An arginine stands out at the binding site of the core-binding (CB) domain-containing protein from Parabacteroides: acidic side chains from separate helices of the starting design, a 63-residue minibinder, converge on it. Every structure here is computed rather than measured, as is every gain, loss or tie in binding.

Target sequence: MEKYYRLSKKERNGTRVFGDYINERAHDKRLLGKDSTADLYQAAGYHFRNFCGKEKCRLSDLNSTLIMDFTNYLQCLRLKTNTINSYLSSLRAIFNAALRSQLVKVKDHPFGELKLKREVTAKRAVSVDIIKQIAAVDLKKDRKLELAADLSLFGFMAYGMPFVDIVHLKKENISGDEIIYNRHKTGVQIRIKMTTGMQLLMEKYQNEGPYIFPVLTDGTDYQGYKLLLAGHNRSLKKIGELLNVPAKLTSYVMRHTWASEALRCNIPIAVISQAMGHTSEKTTRIYLAQLDVSVLNKANQVVTGGLETLLTGKQCHLFAK

Starting binder: MDLSDLDEEELFDALLDLAVENPEAFRNFQSDGYGIDDFMDLFDKGIDPEDLLDIFLDMMRSA

The predicted pose of the binder on its target:
């Protein structure tokens, strides 16, 4: 956790040992209950310290060459690509925190030339061809697999509707040829025009209960929901194995696949965001407000830098360009 | 709202909105072979969603 206080000139010149700063960030995450992040930061820090050996690497010593050498070091340990990527991304996040705290000033970001290598394996999104294979496969022998496939197809046709919203759909949400519902997580109202395919899937599961699909009951609590989601994901895994799909199928994949296909079809990303029915504008504005404070601090440094130089007798500025 | 508490869906939507606000940068980012999914993979590895948003925007603007 960063404390507000006046930084000495020595602290602003990046003299902090990076390995020590990594440990501080890991500790802060632990205190906040972010144990997975803390474990990851500690693991990345362990490897970085081993890479450095007896040399102390200060924040000001970091550059693109050193980060490339560290990347090569991790590869020589025969770590999996995703593990290497998680370590490098963790160190990038920690260095960015140092920049925000004004503990270092750089002309070129040490991680700016870093290209994260991707595994030649399955992606979270699948191609539409795989969606069509799911639609074509005969699953009548296994009702759990059949339901999981049908829910996934419905979700894909409904702008990538997530599993939680699909299973909470009630018959009262149907109004004419539209589905009108409030997203479970955001409360945002979404209006979807039903396709014939969506109507056929709903008719297939026609029942006398309040829900469109036979997944929830009135007694289902959060723990019960989590079990149903886990069961749904297990059924999708079995379908993926049956179809020999290289990507792991989960309920989340349908949302990603809809968005990815829409992007590939050159649908404007603003339309995609609206179709998926989220209130991320608030989240994004909060994030941008944090960046705005950083911009204001830089602007003030430009305006007051000459006075600061006179008051201190030094030519010390933390400006980016 | 605390950006470090975003769940998987909220993070995905936030990454999408950052892409919406920076459309040319996102297109360049995609042409380099990156996508939102790469950051969802990092989320699964335990990286704080607030840190992921920071890295995502930083990498897009550097593309």
């Amino acid at each position: 956790m960063e404390k507000y206080y006046r930084l000495s000139k020595k602290e602003r010149n990046g003299t902090r040992v990076f390995g020590d700063y990594i440990n501080e960030r890991a500790h802060d995450k632990r205190l906040l209950g972010k144990d997975s992040t803390a474990d990851l930061y500690q693991a990345a820090g362990y490897h970085f310290r081993n890479f450095c050996g007896k040399e102390k690497c200060r924040l000001s010593d970091l550059n693109s060459t050193l980060i490339m050498d560290f990347t090569n070091y991790l590869q020589c340990l025969r770590l999996k690509t995703n593990t290497i990527n998680s370590y490098l991304s963790s160190l990038r996040a920690i260095f960015n925190a140092a920049l925000r705290s004004q503990l270092v000033k750089v002309k070129d970001h040490p991680f700016g030339e870093l290209k994260l290598k991707r595994e030649v394996t399955a992606k979270r999104a699948v191609s539409v061809d795989i969606i069509k294979q799911i639609a074509a496969v005969d699953l009548k022998k296994d009702r759990k697999l059949e339901l999981a496939a049908d829910l996934s197809l419905f979700g894909f046709m409904a702008y990538g509707m997530p599993f939680v919203d699909i299973v909470h759909l009630k018959k009262e949400n149907i109004s004419g040829d539209e589905i009108i519902y409030n997203r479970h997580k955001t409360g945002v109202q979404i209006r979807i025009k039903m396709t014939t395919g969506m109507q056929l899937l709903m008719e297939k599961y026609q029942n006398e209960g309040p829900y469109i699909f036979p997944v929830l009951t009135d007694g289902t609590d959060y723990q019960g929901y989590k079990l149903l989601l886990a069961g749904h994901n297990r059924s999708l895994k079995k379908i993926g194995e049956l179809l020999n799909v290289p990507a792991k199928l989960t309920s989340y994949v349908m949302r990603h696949t809809w968005a990815s296909e829409a992007l590939r079809c050159n649908i404007p990303i603003a339309v995609i965001s609206q179709a998926m029915g989220h209130t991320s504008e608030k989240t994004t504005r909060i994030y941008l407000a944090q960046l705005d404070v950083s911009v204001l601090n830089k602007a003030n440094q430009v305006v007051t830098g000459g006075l600061e130089t006179l008051l201190t007798g030094k030519q010390c500025h933390l400006f980016a360009k | 709202m605390d950006l470090s508490d975003l769940d998987e869906e909220e993070l995905f939507d936030a990454l999408l909105d950052l892409a919406v606000e920076n459309p040319e940068a996102f297109r360049n980012f995609q042409s380099d072979g990156y996508g939102i999914d790469d950051f969802m993979d990092l989320f699964d590895k335990g990286i704080d969603p607030e840190d992921l948003l920071d890295i995502f925007l930083d990498m897009m603007r550097s593309a």

That arginine is target R124, and it pairs with binder E8 in helix 1 and D41 and D44 in helix 3. Binder helix 4 meets further basic target residues, K29, R92 and R100. Each trial applies one or more binder mutations to the incumbent, the best design so far.

Trial 1 makes G46W in the loop between helices 3 and 4, where the glycine backbone hydrogen-bonds to target T37. The G46W variant is predicted to bind worse, and the starting design stays. The model cannot place the variant reliably. Glycine allows close approaches and unusual backbone angles, so a tryptophan probably disturbs the fit against T37.

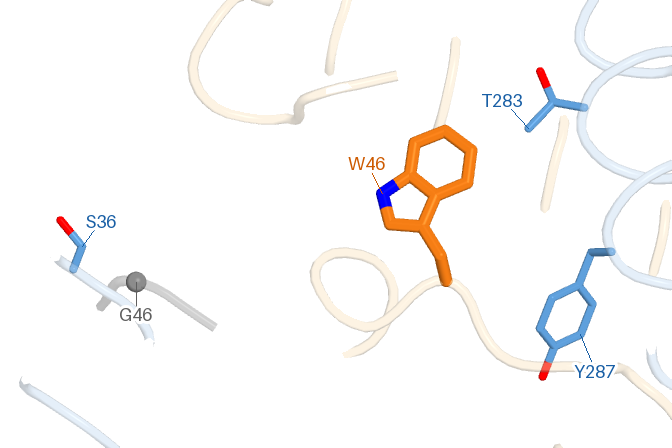
G46W laid onto the earlier pose near target S36, T283 and Y287, with the old side chain gray, the new one orange and target residues blue. Only one of the repeated predictions is pictured each time, with dashes for its possible hydrogen bonds; some don't hold up in repeat predictions, and the text doesn't count them.

Trial 2 makes D37F in helix 3, replacing an aspartate that rests against target R124 and hydrogen-bonds to H256. With D37F adopted, the target is expected to be held far more tightly, and this becomes the incumbent. F37 gives up the hydrogen bond and lies against both target residues. An aromatic ring plausibly suits the flat faces of arginine and histidine better than a small polar group does. Elsewhere, binder D58 gains a hydrogen bond to target N96.

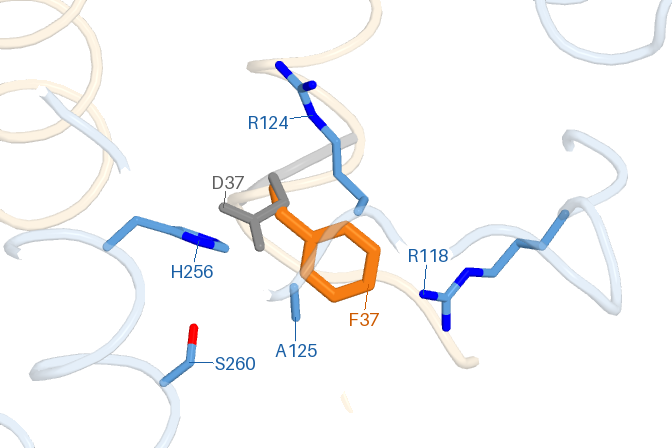
D37F with target R118, R124, A125, H256 and S260.

Trial 3 makes D54E in helix 4, where the aspartate touches and hydrogen-bonds to target N96 and forms a salt bridge with R100. Predicted binding after D54E is reduced, so the aspartate stays. E54 keeps the salt bridge and still touches N96, but the hydrogen bond is gone. The extra methylene may make it harder to satisfy both partners at once.

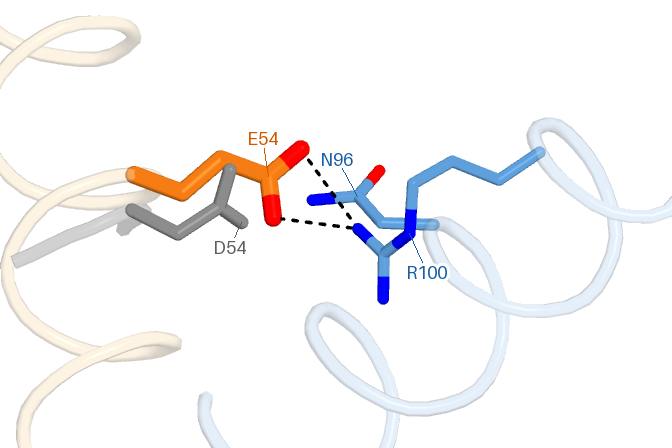
D54E with target N96 and R100.

Trial 4 pairs D41E with K45Y in helix 3. Binder D41 forms a salt bridge with target R124, while K45 lies along target N82 and S86 and hydrogen-bonds to T83. From what the model says, the pair likely diminishes binding, and it is dropped. E41 only grazes target T121, K123 and R124, and Y45 keeps the packing without the hydrogen bond. Either lost polar contact could be responsible.

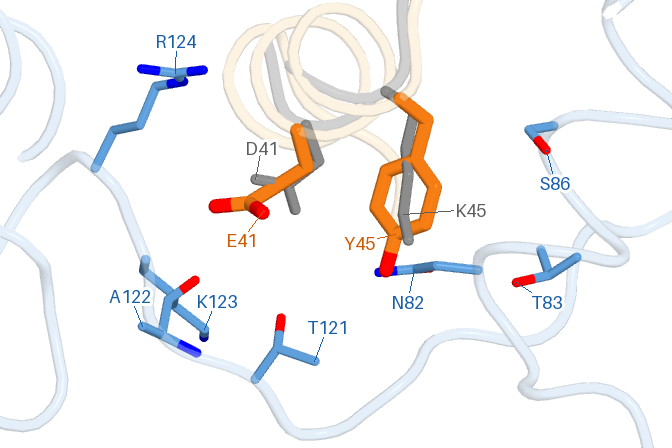
K45Y and D41E with target N82, T83, S86 and T121 through R124.

Trial 5 makes D58F in helix 4, replacing an aspartate that pairs with target R92 and hydrogen-bonds to N96. Following D58F, the modelled complex shows greatly impaired binding, and the incumbent stands. No dependable arrangement emerges for the variant. A phenyl ring supplies neither the charge nor the hydrogen bond, which is the likely cost.

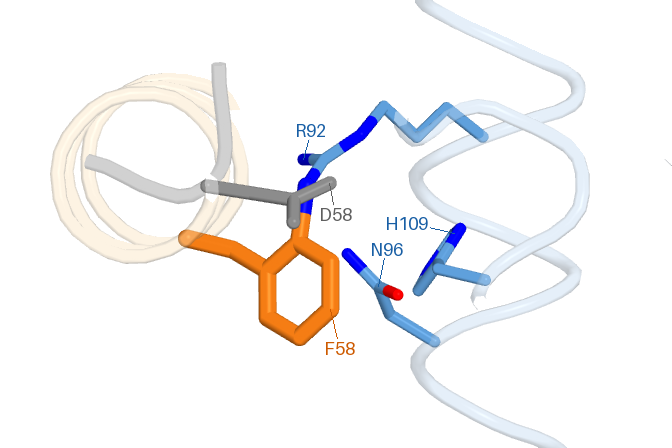
D58F with target R92, N96 and H109.

Trial 6 makes F37Q, exchanging the ring that lies against target R124 and H256 for a neutral amide. The F37Q variant is predicted to bind far worse, so F37 remains. Q37 makes the same contacts as the original aspartate, while binder M40 and D44 lose their bonds to R124. Since both polar residues trail phenylalanine, its advantage seems to come from the large nonpolar ring, beyond simply removing a charge.

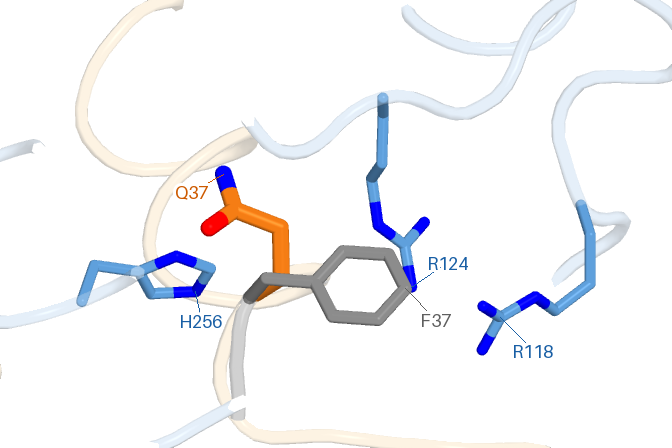
F37Q with target R118, R124 and H256.

Trial 7 makes D58M, again replacing the binder's partner for target R92 and N96. Should D58M be adopted, the target is expected to be held far more weakly, so it is set aside. The variant's position on the target is uncertain. Flexible methionine fares much like phenylalanine, which points toward the missing carboxylate more than an awkward shape.

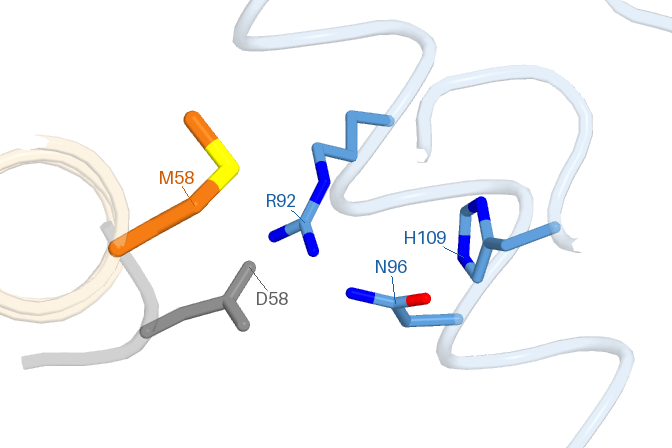
D58M with target R92, N96 and H109.

Trial 8 makes E21S in helix 1, where the glutamate hydrogen-bonds to target S280. Computed binding after E21S is about unchanged, and the incumbent is kept. S21 has no lasting contact with the target. The original bond apparently contributes little, as is common where water can readily replace a polar partner.

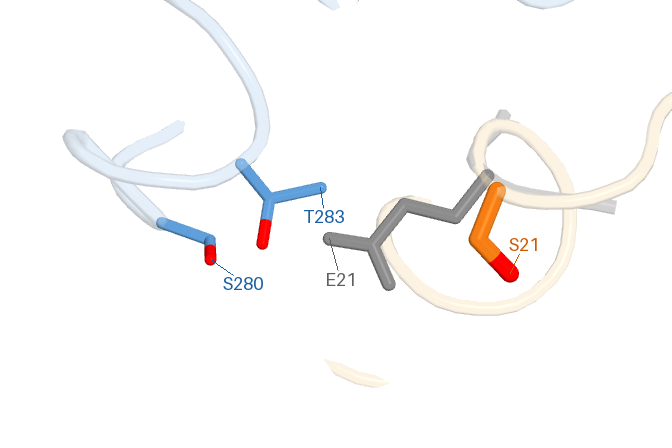
E21S with target S280 and T283.

Trial 9 makes S4V in the binder's opening loop, where the serine backbone hydrogen-bonds to target K34. According to the model, S4V likely diminishes binding, and it is not kept. V4 makes no persistent contact, and K34 pairs with binder D48 instead. Because the lost bond belongs to the backbone, branched valine may act by changing the loop's preferred shape.

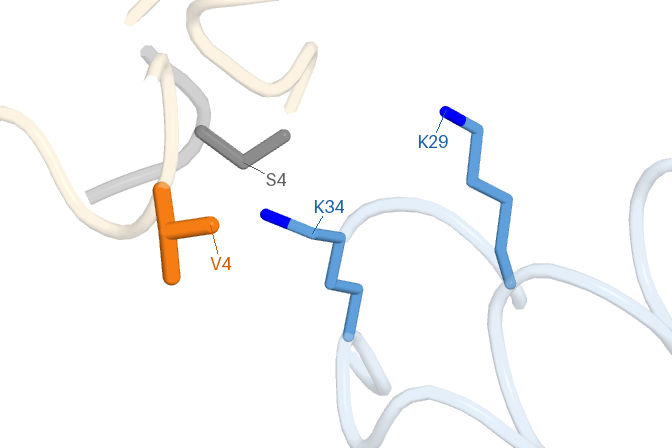
S4V with target K29 and K34.

Trial 10 combines L16E and D58Y. Binder L16, in helix 1, sits against target I269 and H278, and D58 engages target R92 and N96. Following these mutations, predicted binding is severely impaired, and both are dropped. The binder shifts, leaving E16 just brushing target K185, T283, I286 and Y287. Y58 lies against target G112 and E113 and bonds to the G112 backbone. Charging a nonpolar contact may hurt, but losing D58 could account for the result alone.

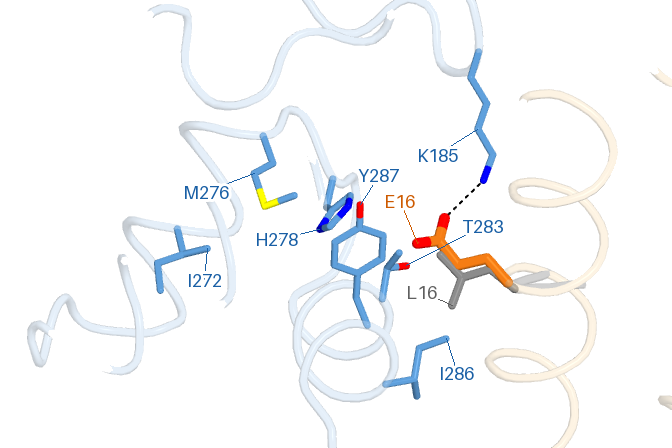
L16E with target K185, I272, M276, H278, T283, I286 and Y287.

Trial 11 combines two conservative loop mutations, S4T and D48E. The backbone of binder S4 bonds to target K34, and D48 rests against target K29 in a salt bridge. This variant is predicted to bind far worse and is discarded. It has no trustworthy placement, so contacts cannot explain the loss or assign it to either mutation.

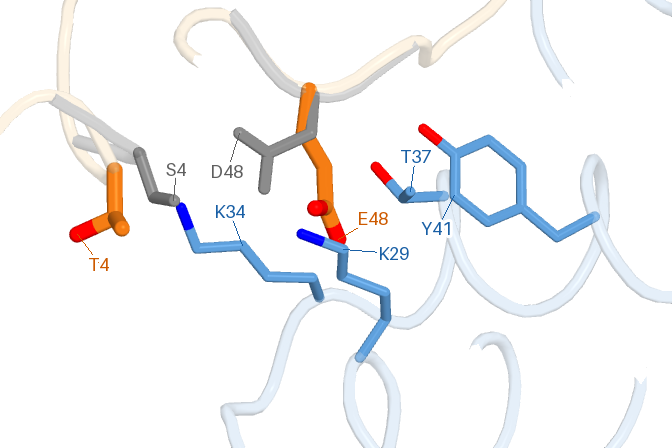
D48E and S4T laid onto the earlier pose, with target K29, K34, T37 and Y41.

Trial 12 combines D44N and D58T. Binder D44 pairs with target R124, and D58 with target R92 and N96. Should both be adopted, the modelled hold on the target will be far weaker, so the aspartates stay. The model settles on no clear binding arrangement. Removing two acids that face arginines is a plausible cause, though the share due to D44N is unknown.

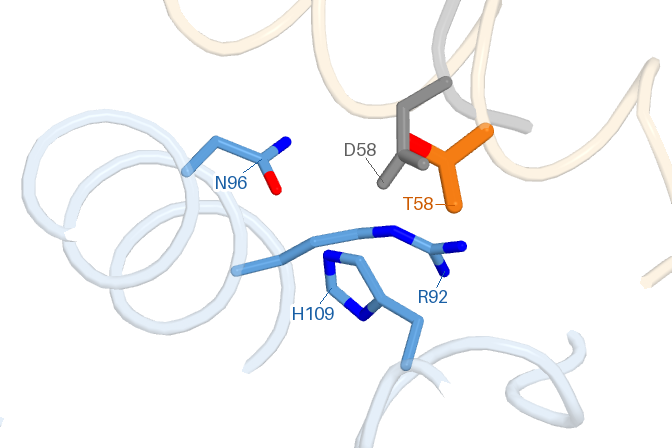
D58T with target R92, N96 and H109.

Trial 13 makes M40A and K45R in helix 3. The backbone of binder M40 bonds to target R124, and K45 contacts target N82, T83 and S86. Predicted binding after the pair is sharply reduced, and neither is carried forward. The new contacts cannot be read with confidence. Arginine preserves the charge, so its bulkier tip or the missing methionine side chain may be at fault.

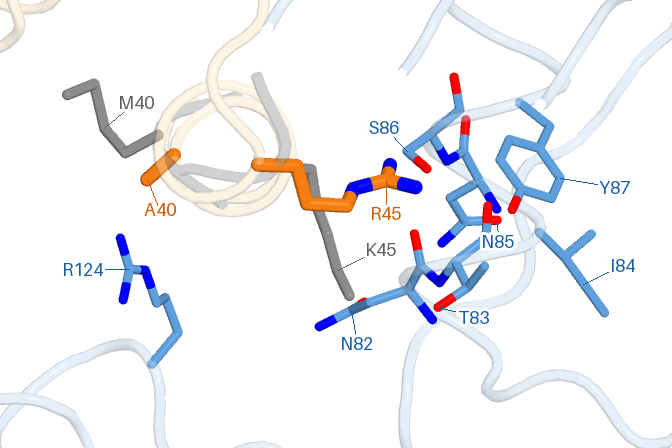
K45R and M40A laid onto the earlier pose, with target N82 through Y87 and R124.

Trial 14 combines K45E and I47V. Binder K45 lies across target N82, T83 and S86, while I47, in the following loop, nestles against target L40, S86 and S89. From what the model says, the pair likely diminishes binding a great deal, and the incumbent stays. The variant docks in no reliable way. Reversing a charge and trimming a nonpolar side chain could each loosen the segment around binder G46.

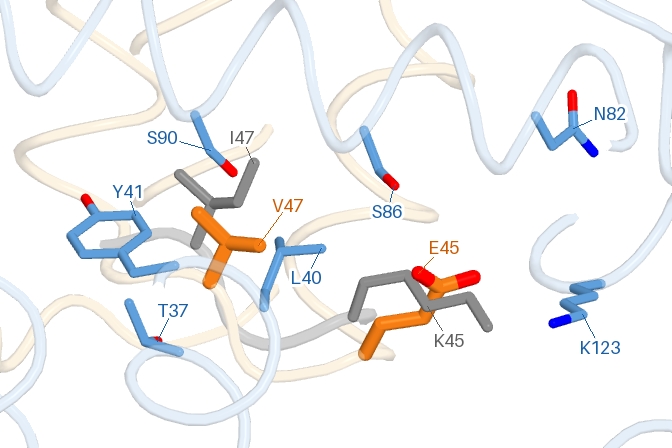
I47V and K45E with target T37, L40, Y41, N82, S86, S90 and K123.

Trial 15 makes E10A and V20A in helix 1. Binder E10 leans on target K185, and V20 on target I269 and T283. Following these mutations, the modelled complex shows greatly improved binding, and it becomes the incumbent, with F37 retained. A10 only skims target Y222, and A20 keeps the contact with T283. The binder shifts: its D5 leaves target K34 for Q223 and K226, and its D7 and E9 give up salt bridges to K185. The smaller side chains may let helix 1 find a better seat, but neither mutation can be credited alone.

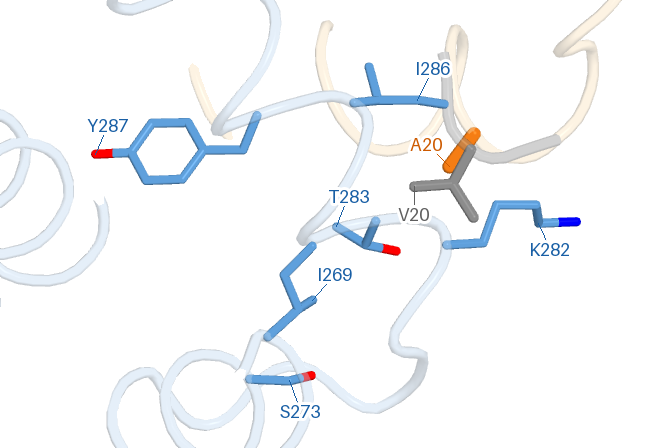
V20A with target I269, S273, K282, T283, I286 and Y287.

Trial 16 makes P23E in helix 2, where the proline has only a glancing contact with target K282. The P23E variant is predicted to bind far worse, so proline stays. No convincing placement results, despite the nearby lysine. So faint a contact does not explain the loss; proline's rigid backbone may help orient helix 2.

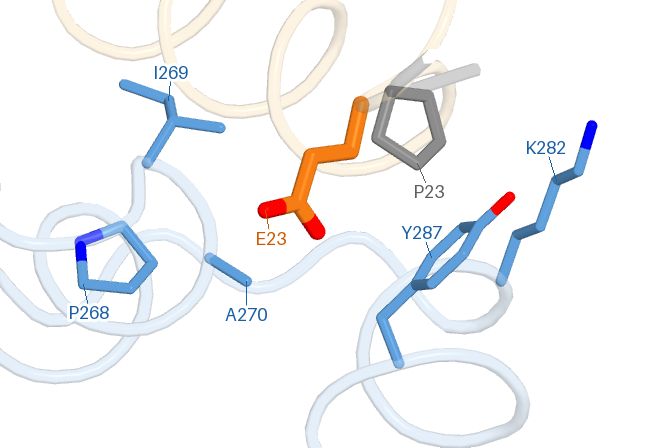
P23E with target P268, I269, A270, K282 and Y287.

Trial 17 combines L16V and D58F. Binder L16 now sits against target T283, I286 and Y287, and D58 still engages target R92 and N96. Should the pair be adopted, the target is expected to be held far more weakly, so it is rejected. V16 keeps the same neighbours, whereas F58 turns to target H109, and binder F26 and Q30 lose touch with target Q290. Given trial 5, D58F is the likelier cause, although a cost from L16V remains possible.

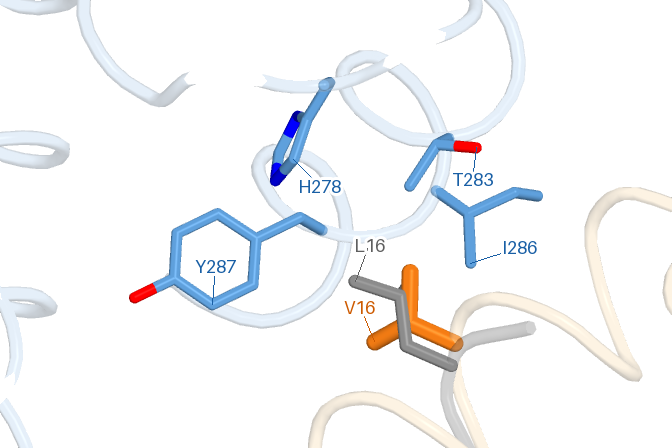
L16V with target H278, T283, I286 and Y287.

The best design overall is the incumbent from trial 15, carrying E10A, V20A and D37F. It is predicted to bind far better than the start, and its interface is modelled with confidence.

Final binder: MDLSDLDEEALFDALLDLAAENPEAFRNFQSDGYGIFDFMDLFDKGIDPEDLLDIFLDMMRSA

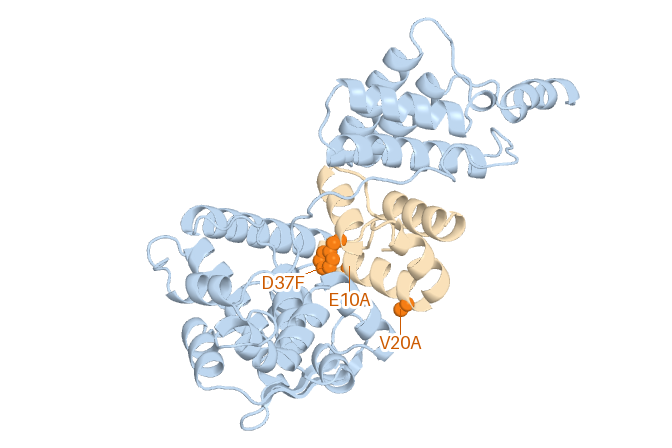
The whole final complex, with the target pale blue, the binder pale orange and the side chains changed by E10A, V20A and D37F as orange spheres.

The predictions favor an acidic binder with nonpolar side chains at selected spots. Binder position 37 does best with phenylalanine, which ends up against target R124, H256, Q290 and L291. Helix 4 favors aspartate at 58, for target R92 and N96, and aspartate over glutamate at 54, for N96 and R100. In helix 1, alanines at 10 and 20 are favored as a pair, in an arrangement that puts binder F12 against target Y252, H256 and Y287, and binder L16 against target T283, I286 and Y287. Binder position 21 accepts either glutamate or serine.

The predictions also favor keeping binder S4, P23 and G46, probably for their backbone shapes. Binder M40, D41, D44, K45, I47 and D48 are worth retaining too, though that evidence comes only from paired mutations. The changes to avoid are aspartate or glutamine at 37, bulk at 46 and loss of the acid at 58, and even a charge-preserving swap deserves caution wherever a side chain serves two target partners.